The binder covers a patch of helix and adjoining loop on a HEPN domain-containing protein from Chitinophaga, where nonpolar side chains lie among lysines.

Target sequence: MELKNYSTVSNAFYKVVQAEAKIDELITAIKTTSLPASEKYAYQAFCYAMMAKEASGMLQKGKYIQQYGEFIGKSIVINNDCYEARLMRFIVEKKLSEVNFVSHKQTDIEFLSANVETIQDDCLKHVTLKALSNV

Starting minibinder: SNADYKAIMKVNGESPERRKEDAKILKKILERLEKSGDDSEETREIKKLIRNLLFVIALLEDDDN

Predicted starting complex, target first:
Amino acid sequence: MELKNYSTVSNAFYKVVQAEAKIDELITAIKTTSLPASEKYAYQAFCYAMMAKEASGMLQKGKYIQQYGEFIGKSIVINNDCYEARLMRFIVEKKLSEVNFVSHKQTDIEFLSANVETIQDDCLKHVTLKALSNV
Amino acid sequence: SNADYKAIMKVNGESPERRKEDAKILKKILERLEKSGDDSEETREIKKLIRNLLFVIALLEDDDN
Repeated sequence: MELKNYSTVSNAFYKVVQAEAKIDELITAIKTTSLPASEKYAYQAFCYAMMAKEASGMLQKGKYIQQYGEFIGKSIVINNDCYEARLMRFIVEKKLSEVNFVSHKQTDIEFLSANVETIQDDCLKHVTLKALSNV
Repeated sequence: SNADYKAIMKVNGESPERRKEDAKILKKILERLEKSGDDSEETREIKKLIRNLLFVIALLEDDDN
């Protein structure tokens, strides 16, 4: 699959998900790229979820998850149909195979499935198709 | 309750085995608080803390496998 149409930020995100780059590359791309607020909050939320995995100690991990929840929520409030927010929330939540206390998994699967063929970003499309194939 | 808070504060999540035990304790407390009907701000904050910690445990479980 060739990636022809993407942004600096979506490419950094793609590489991080593929384990081809560290989270720092995505953090830098977010800082140096002008993004609509909803998209920016979604990418920032994803970074907090990844930082939670790396942090030392349950308290620090819990703080990063709180930040993730806050930022993903802000993204959705601004634009309920933000593709990045739905994708990143799905990626984070799909690994929660245990009982979910608040679950968006099903609604995000439906949204992504309905929209993946029409989005213009090849990096987001590739990540979406891989995430959906592992359901 | 004070007993619930003490149990939550003992969560340390240092190993996969410890995280399994931590999750059991947290789920039990959360279930009881949800059944209690207590709508106080203190209870809402405790539930939020528990949910964040369970979320962390679930994320780390993926890495354990």

Initially, the binder's third helix lies across target M58, K61 and I65 and reaches L96, while binder D62 and D63 form salt bridges with target K95 and K53, respectively. All structures and outcomes here come from computation, not from measurement. Each round is compared with the baseline, the best design so far, and its edits are kept only if they improve on it.

## Round 1

The L59P variant is predicted to bind more weakly than the baseline. Binder L59, in helix 3, rests against target K53 and I65, whereas the variant has no reliable pose. Proline lacks leucine's reach and a backbone NH, so it probably disturbs both packing and helix.

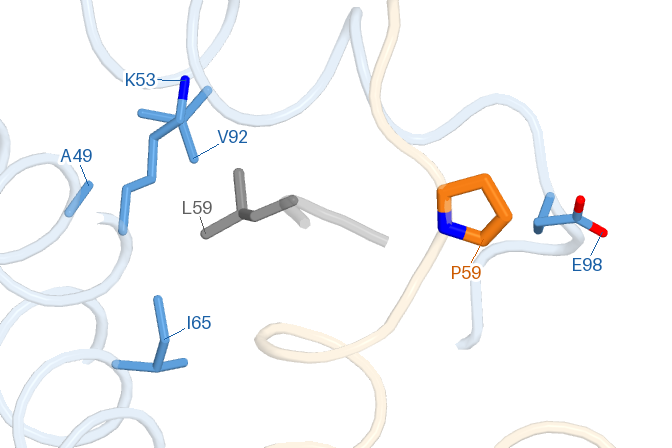
Binder L59P, overlaid on the earlier design's pose near target K53 and I65, with the old side chain gray, the new one orange and target residues blue. Dashes in these pictures mark polar contacts in a single prediction; a bond that most other predictions lack is treated as absent in the text.

## Round 2

With L54M, V56I and E61W, predicted affinity for the target decreases. Of these helix 3 residues, only V56 has steady contacts, with target M58, K61 and I65. Isoleucine may crowd that site, but the variant's placement is uncertain and the edits cannot be separated.

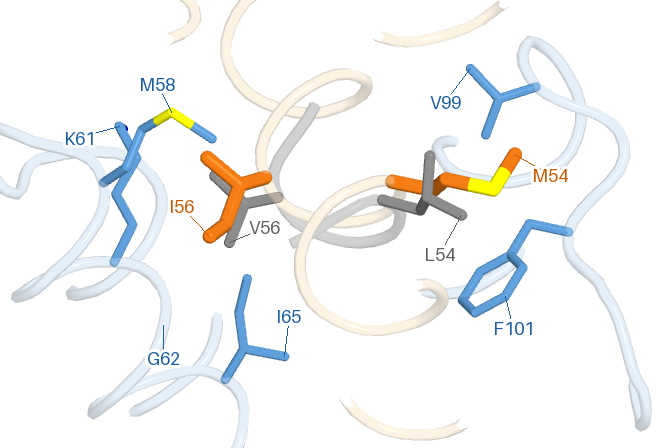
Binder V56I and L54M with target M58, K61, I65 and F101.

## Round 3

The computed annotation for N12K, K35E and I46M is affinity-reducing. Binder N12, in a loop, only grazes target M58, and K35 (helix 2) and I46 (helix 3) make no lasting target contact. These contacts do not explain why the variant lacks a dependable pose.

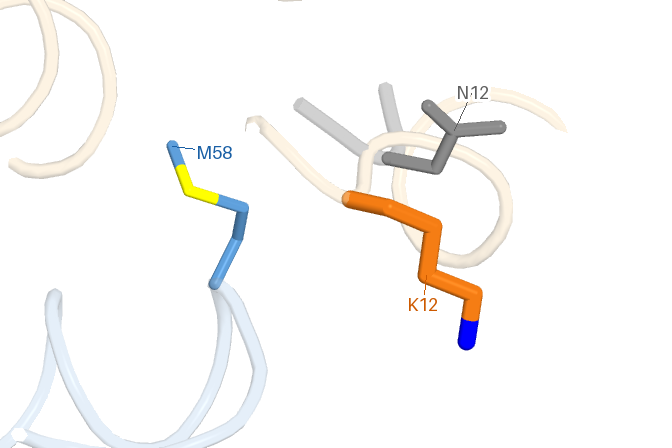
Binder N12K beside target M58.

## Round 4

The V56F variant is expected to bind less tightly than the baseline. Binder V56 nestles among target M58, K61 and I65, and with phenylalanine no convincing arrangement emerges. The space probably suits a compact side chain better than an aromatic ring.

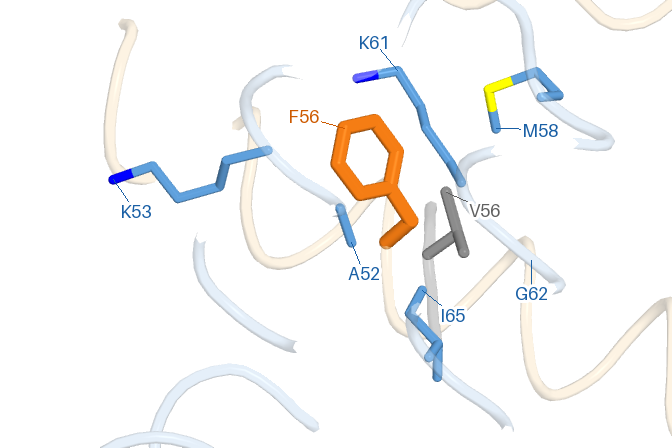
Binder V56F among target M58, K61, G62 and I65.

## Round 5

Modelled affinity falls with L53I, L54T and L60Y, all in helix 3. In the baseline, binder L53 touches target M58, binder L60 touches target K61, and L54 has no regular partner. The variant docks ambiguously, perhaps because these contacts change or because β-branched residues favor helix less than leucine does.

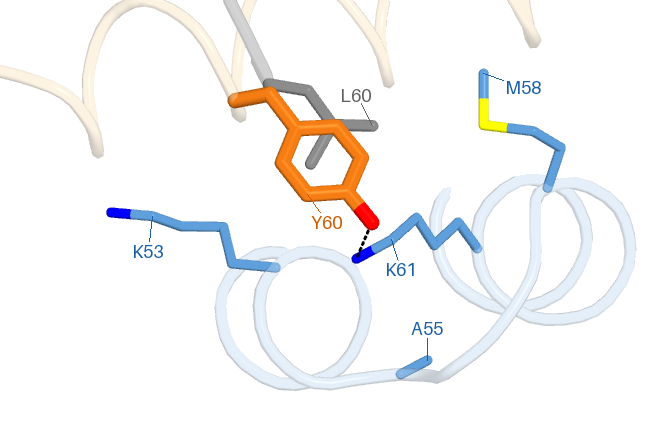
Binder L60Y near target K53, M58 and K61.

## Round 6

Together, G13S, L59D and E61D are predicted to be affinity-reducing. Binder G13, in the loop, brushes target M58, and E61 has no steady contact. L59D puts a short, charged group where leucine meets target K53 and I65, a plausible but unisolated reason that no clear pose is found.

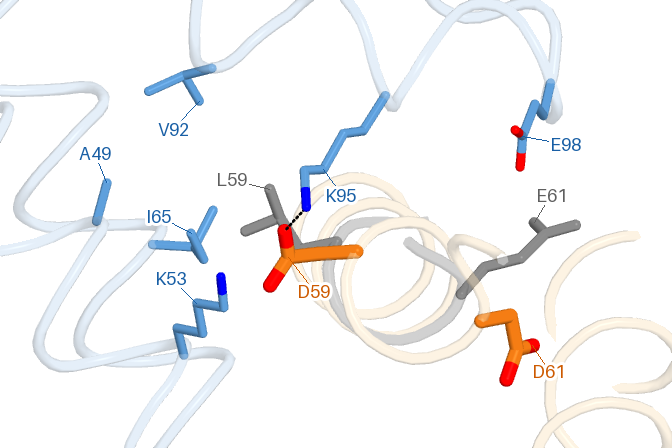
Binder L59D and E61D with target K53, I65 and K95.

## Round 7

The N12F variant is predicted to show weaker binding than the baseline. Binder N12 only skims target M58, and although a ring could in principle pack against methionine, the variant cannot be placed with confidence. So light a contact leaves the result unexplained.

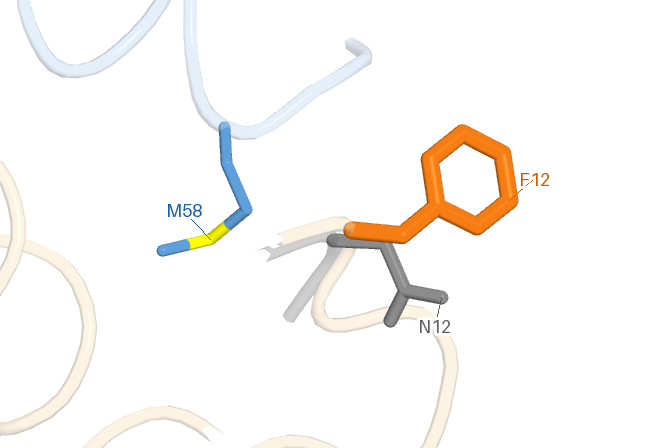
Binder N12F next to target M58.

## Round 8

With L59Y, predicted affinity is maintained. Tyrosine keeps leucine's contacts with target K53 and I65, and also packs against target A49 and hydrogen-bonds to its backbone. Binder N52 meanwhile loses target I65, which may offset the gain. The starting design remains the baseline.

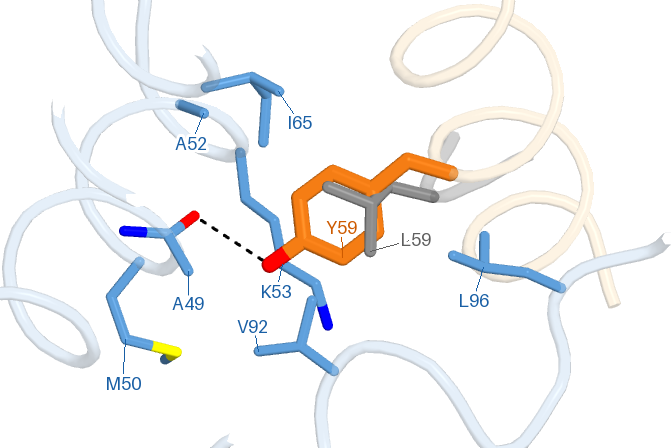
Binder L59Y with target A49, K53 and I65.

## Round 9

The computed annotation for F55T is strongly affinity-enhancing. Binder F55, in helix 3, contacts target I65, Y68, V92 and L96, whereas threonine retains only I65. Elsewhere, binder A58 and E61 gain target K95 and binder L59 gains target A49, although binder D62 loses its salt bridge to K95.

Removing the bulky ring may let the helix settle better as a whole, despite less packing at this position. F55T enters the baseline.

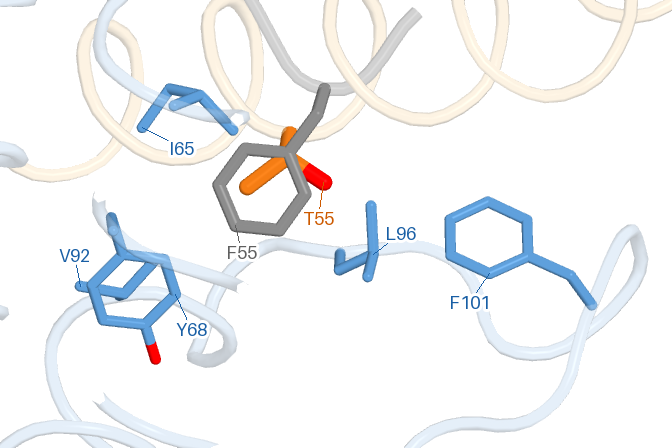
Binder F55T with target I65, Y68, V92 and L96.

## Round 10

The variant with L53F, L59V and L60Q is expected to bind far more weakly than the baseline. Binder L53 lies against target M58, binder L59 against target A49 and K53, and binder L60 against target K53 and K61. Replacing all three leucines leaves no credible pose, suggesting that their shape and nonpolar surface matter collectively.

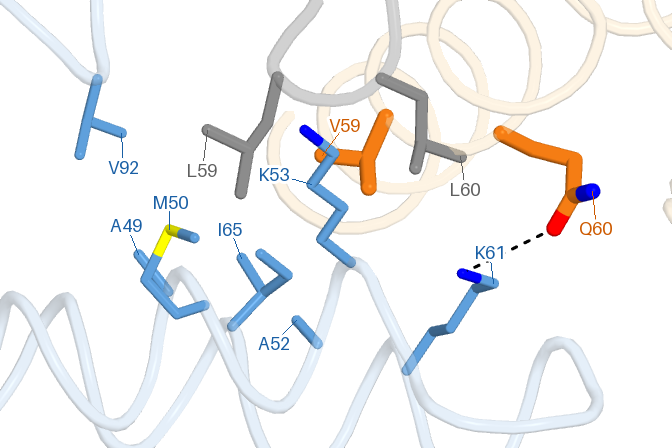
Binder L59V and L60Q with target A49, K53 and K61.

## Round 11

Predicted affinity decreases with N12M, K27R and E61Q. Binder M12 still only grazes target M58, and R27, in helix 2, preserves the lysine's contact with target N100. Binder Q61 loses the glutamate's contact with target K95. Removing a negative charge beside that lysine may contribute, though the edit is not tested alone.

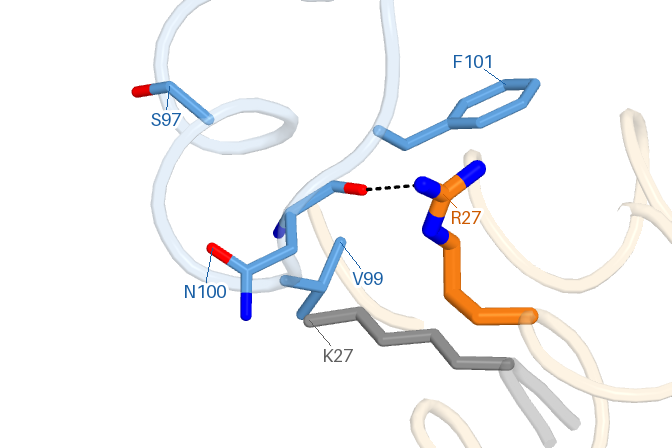
Binder K27R near target N100 and F101.

## Round 12

K27L, V56S and D62R are jointly modelled as strongly affinity-reducing, with no trustworthy pose. Binder K27 had contacted target N100, and serine offers less nonpolar surface than V56 to target M58, K61 and I65. Binder D62 had formed a salt bridge with target K94 and touched K95, lysines that would likely repel arginine. Each edit's share is unknown.

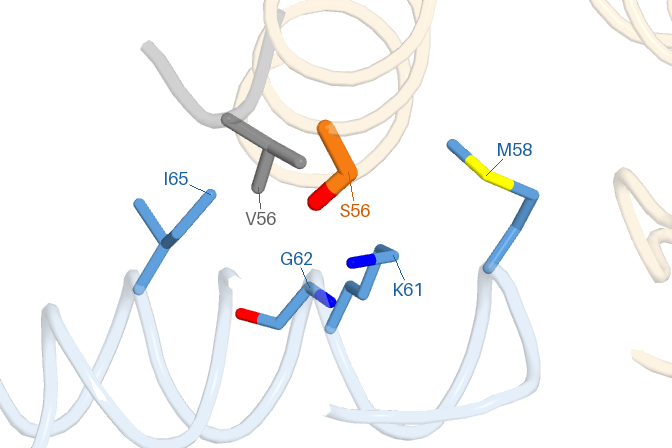
Binder V56S among target M58, K61 and I65.

## Round 13

The K48Q variant is predicted to bind more strongly than the baseline. Both side chains at this helix 3 position make only glancing contact with target Q66, and binder L60 loses target K53, so contacts do not explain the gain. Less positive charge may help against a lysine-rich surface. K48Q is carried forward.

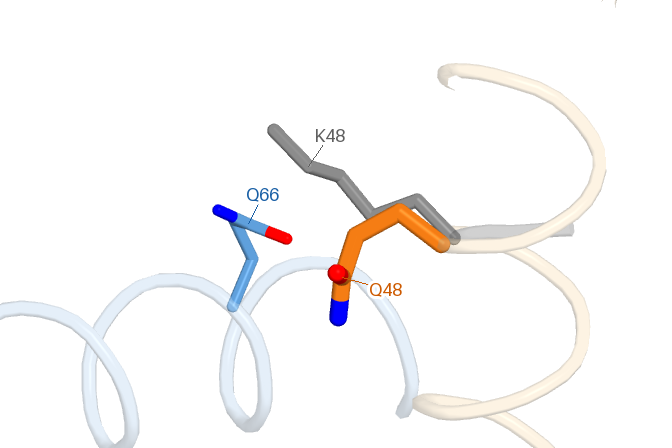
Binder K48Q beside target Q66.

## Round 14

With N12K, I25V and I46M, computed affinity drops. Binder position 12 stays marginal to target M58, while positions 25 (helix 2) and 46 have no steady target contact before or after. Binder T55 gains target L96, binder L59 trades target A49 for K95, and binder D62 switches its salt bridge from target K94 to K95. This rearrangement may be unfavorable, but cannot be traced to one edit.

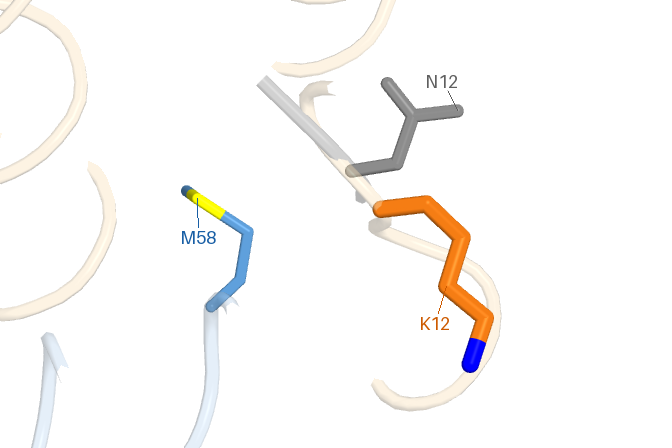
Binder N12K near target M58.

## Round 15

The predicted annotation for A3P, N12K and E14D is affinity-enhancing. Binder positions 3 (helix 1) and 14 (loop) remain without steady target contacts, and K12 brushes target M58 as asparagine did. Binder L60 regains target K53, perhaps indirectly. N12K also appears in the weaker-scoring variants of rounds 3 and 14, so it cannot be credited alone. All three edits join the baseline.

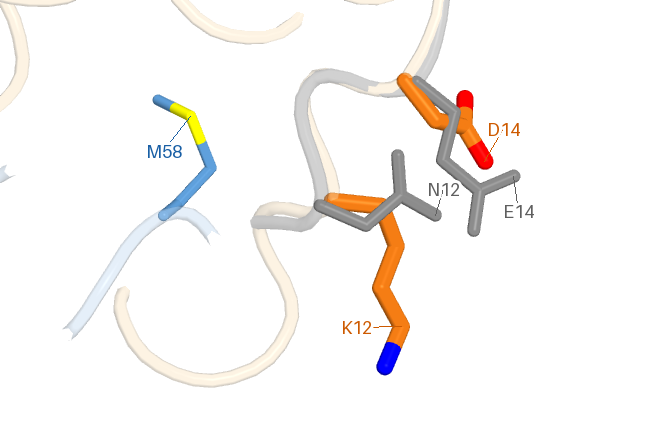
Binder N12K and E14D with target M58.

## Round 16

The variant with Y5R, I25V and I46M is expected to bind on par with the baseline. Neither position 5, in helix 1, nor the other two steadily engage the target before or after, consistent with little effect. Binder L30 loses target N100, and the edits are not kept.

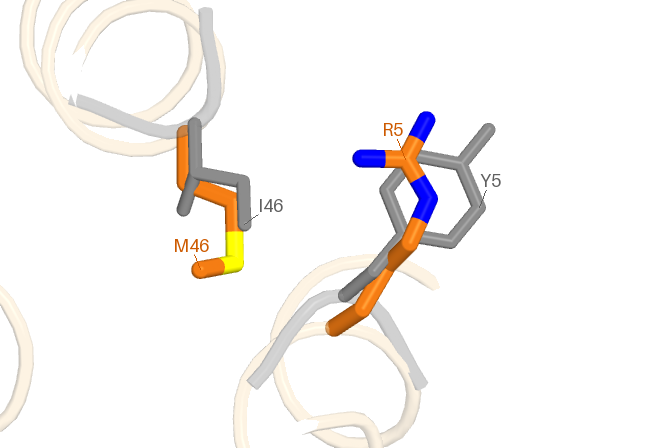
Binder Y5R and I46M, with no target residue close enough to draw.

## Final design and target preferences

The best design comes from round 15 and carries A3P, N12K, E14D, K48Q and F55T. Its interface is modelled confidently, and its predicted binding is far stronger than that of the starting design.

Final sequence: SNPDYKAIMKVKGDSPERRKEDAKILKKILERLEKSGDDSEETREIKQLIRNLLTVIALLEDDDN

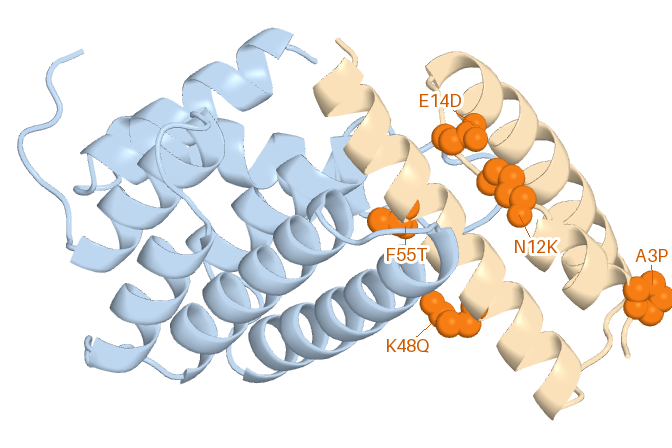
The final complex, with the target pale blue, the binder pale orange and side chains that differ from the start as orange spheres.

The predictions favor an interface carried by binder helix 3, with small T55 against target I65 and compact, nonpolar V56 among target M58, K61 and I65. Binder L53 and I57 cover target M58, and binder L60 packs along target K53 and K61. Binder position 59, facing target A49 and K53, accepts leucine or, in the starting background, tyrosine. At the edge, binder L30, R51 and L54 meet target F101, and binder N52 hydrogen-bonds to target Q66.

The models also favor acidic residues near the target's lysines, with binder E61, D62 and D63 meeting target K95, K94 and K53, respectively, and they prefer glutamine to lysine at binder position 48. They disfavor phenylalanine at binder positions 12, 55 and 56, and proline at 59. Evidence from combined edits also cautions, less firmly, against serine at 56, short side chains at 59, and removing the negative charge at 61 or 62.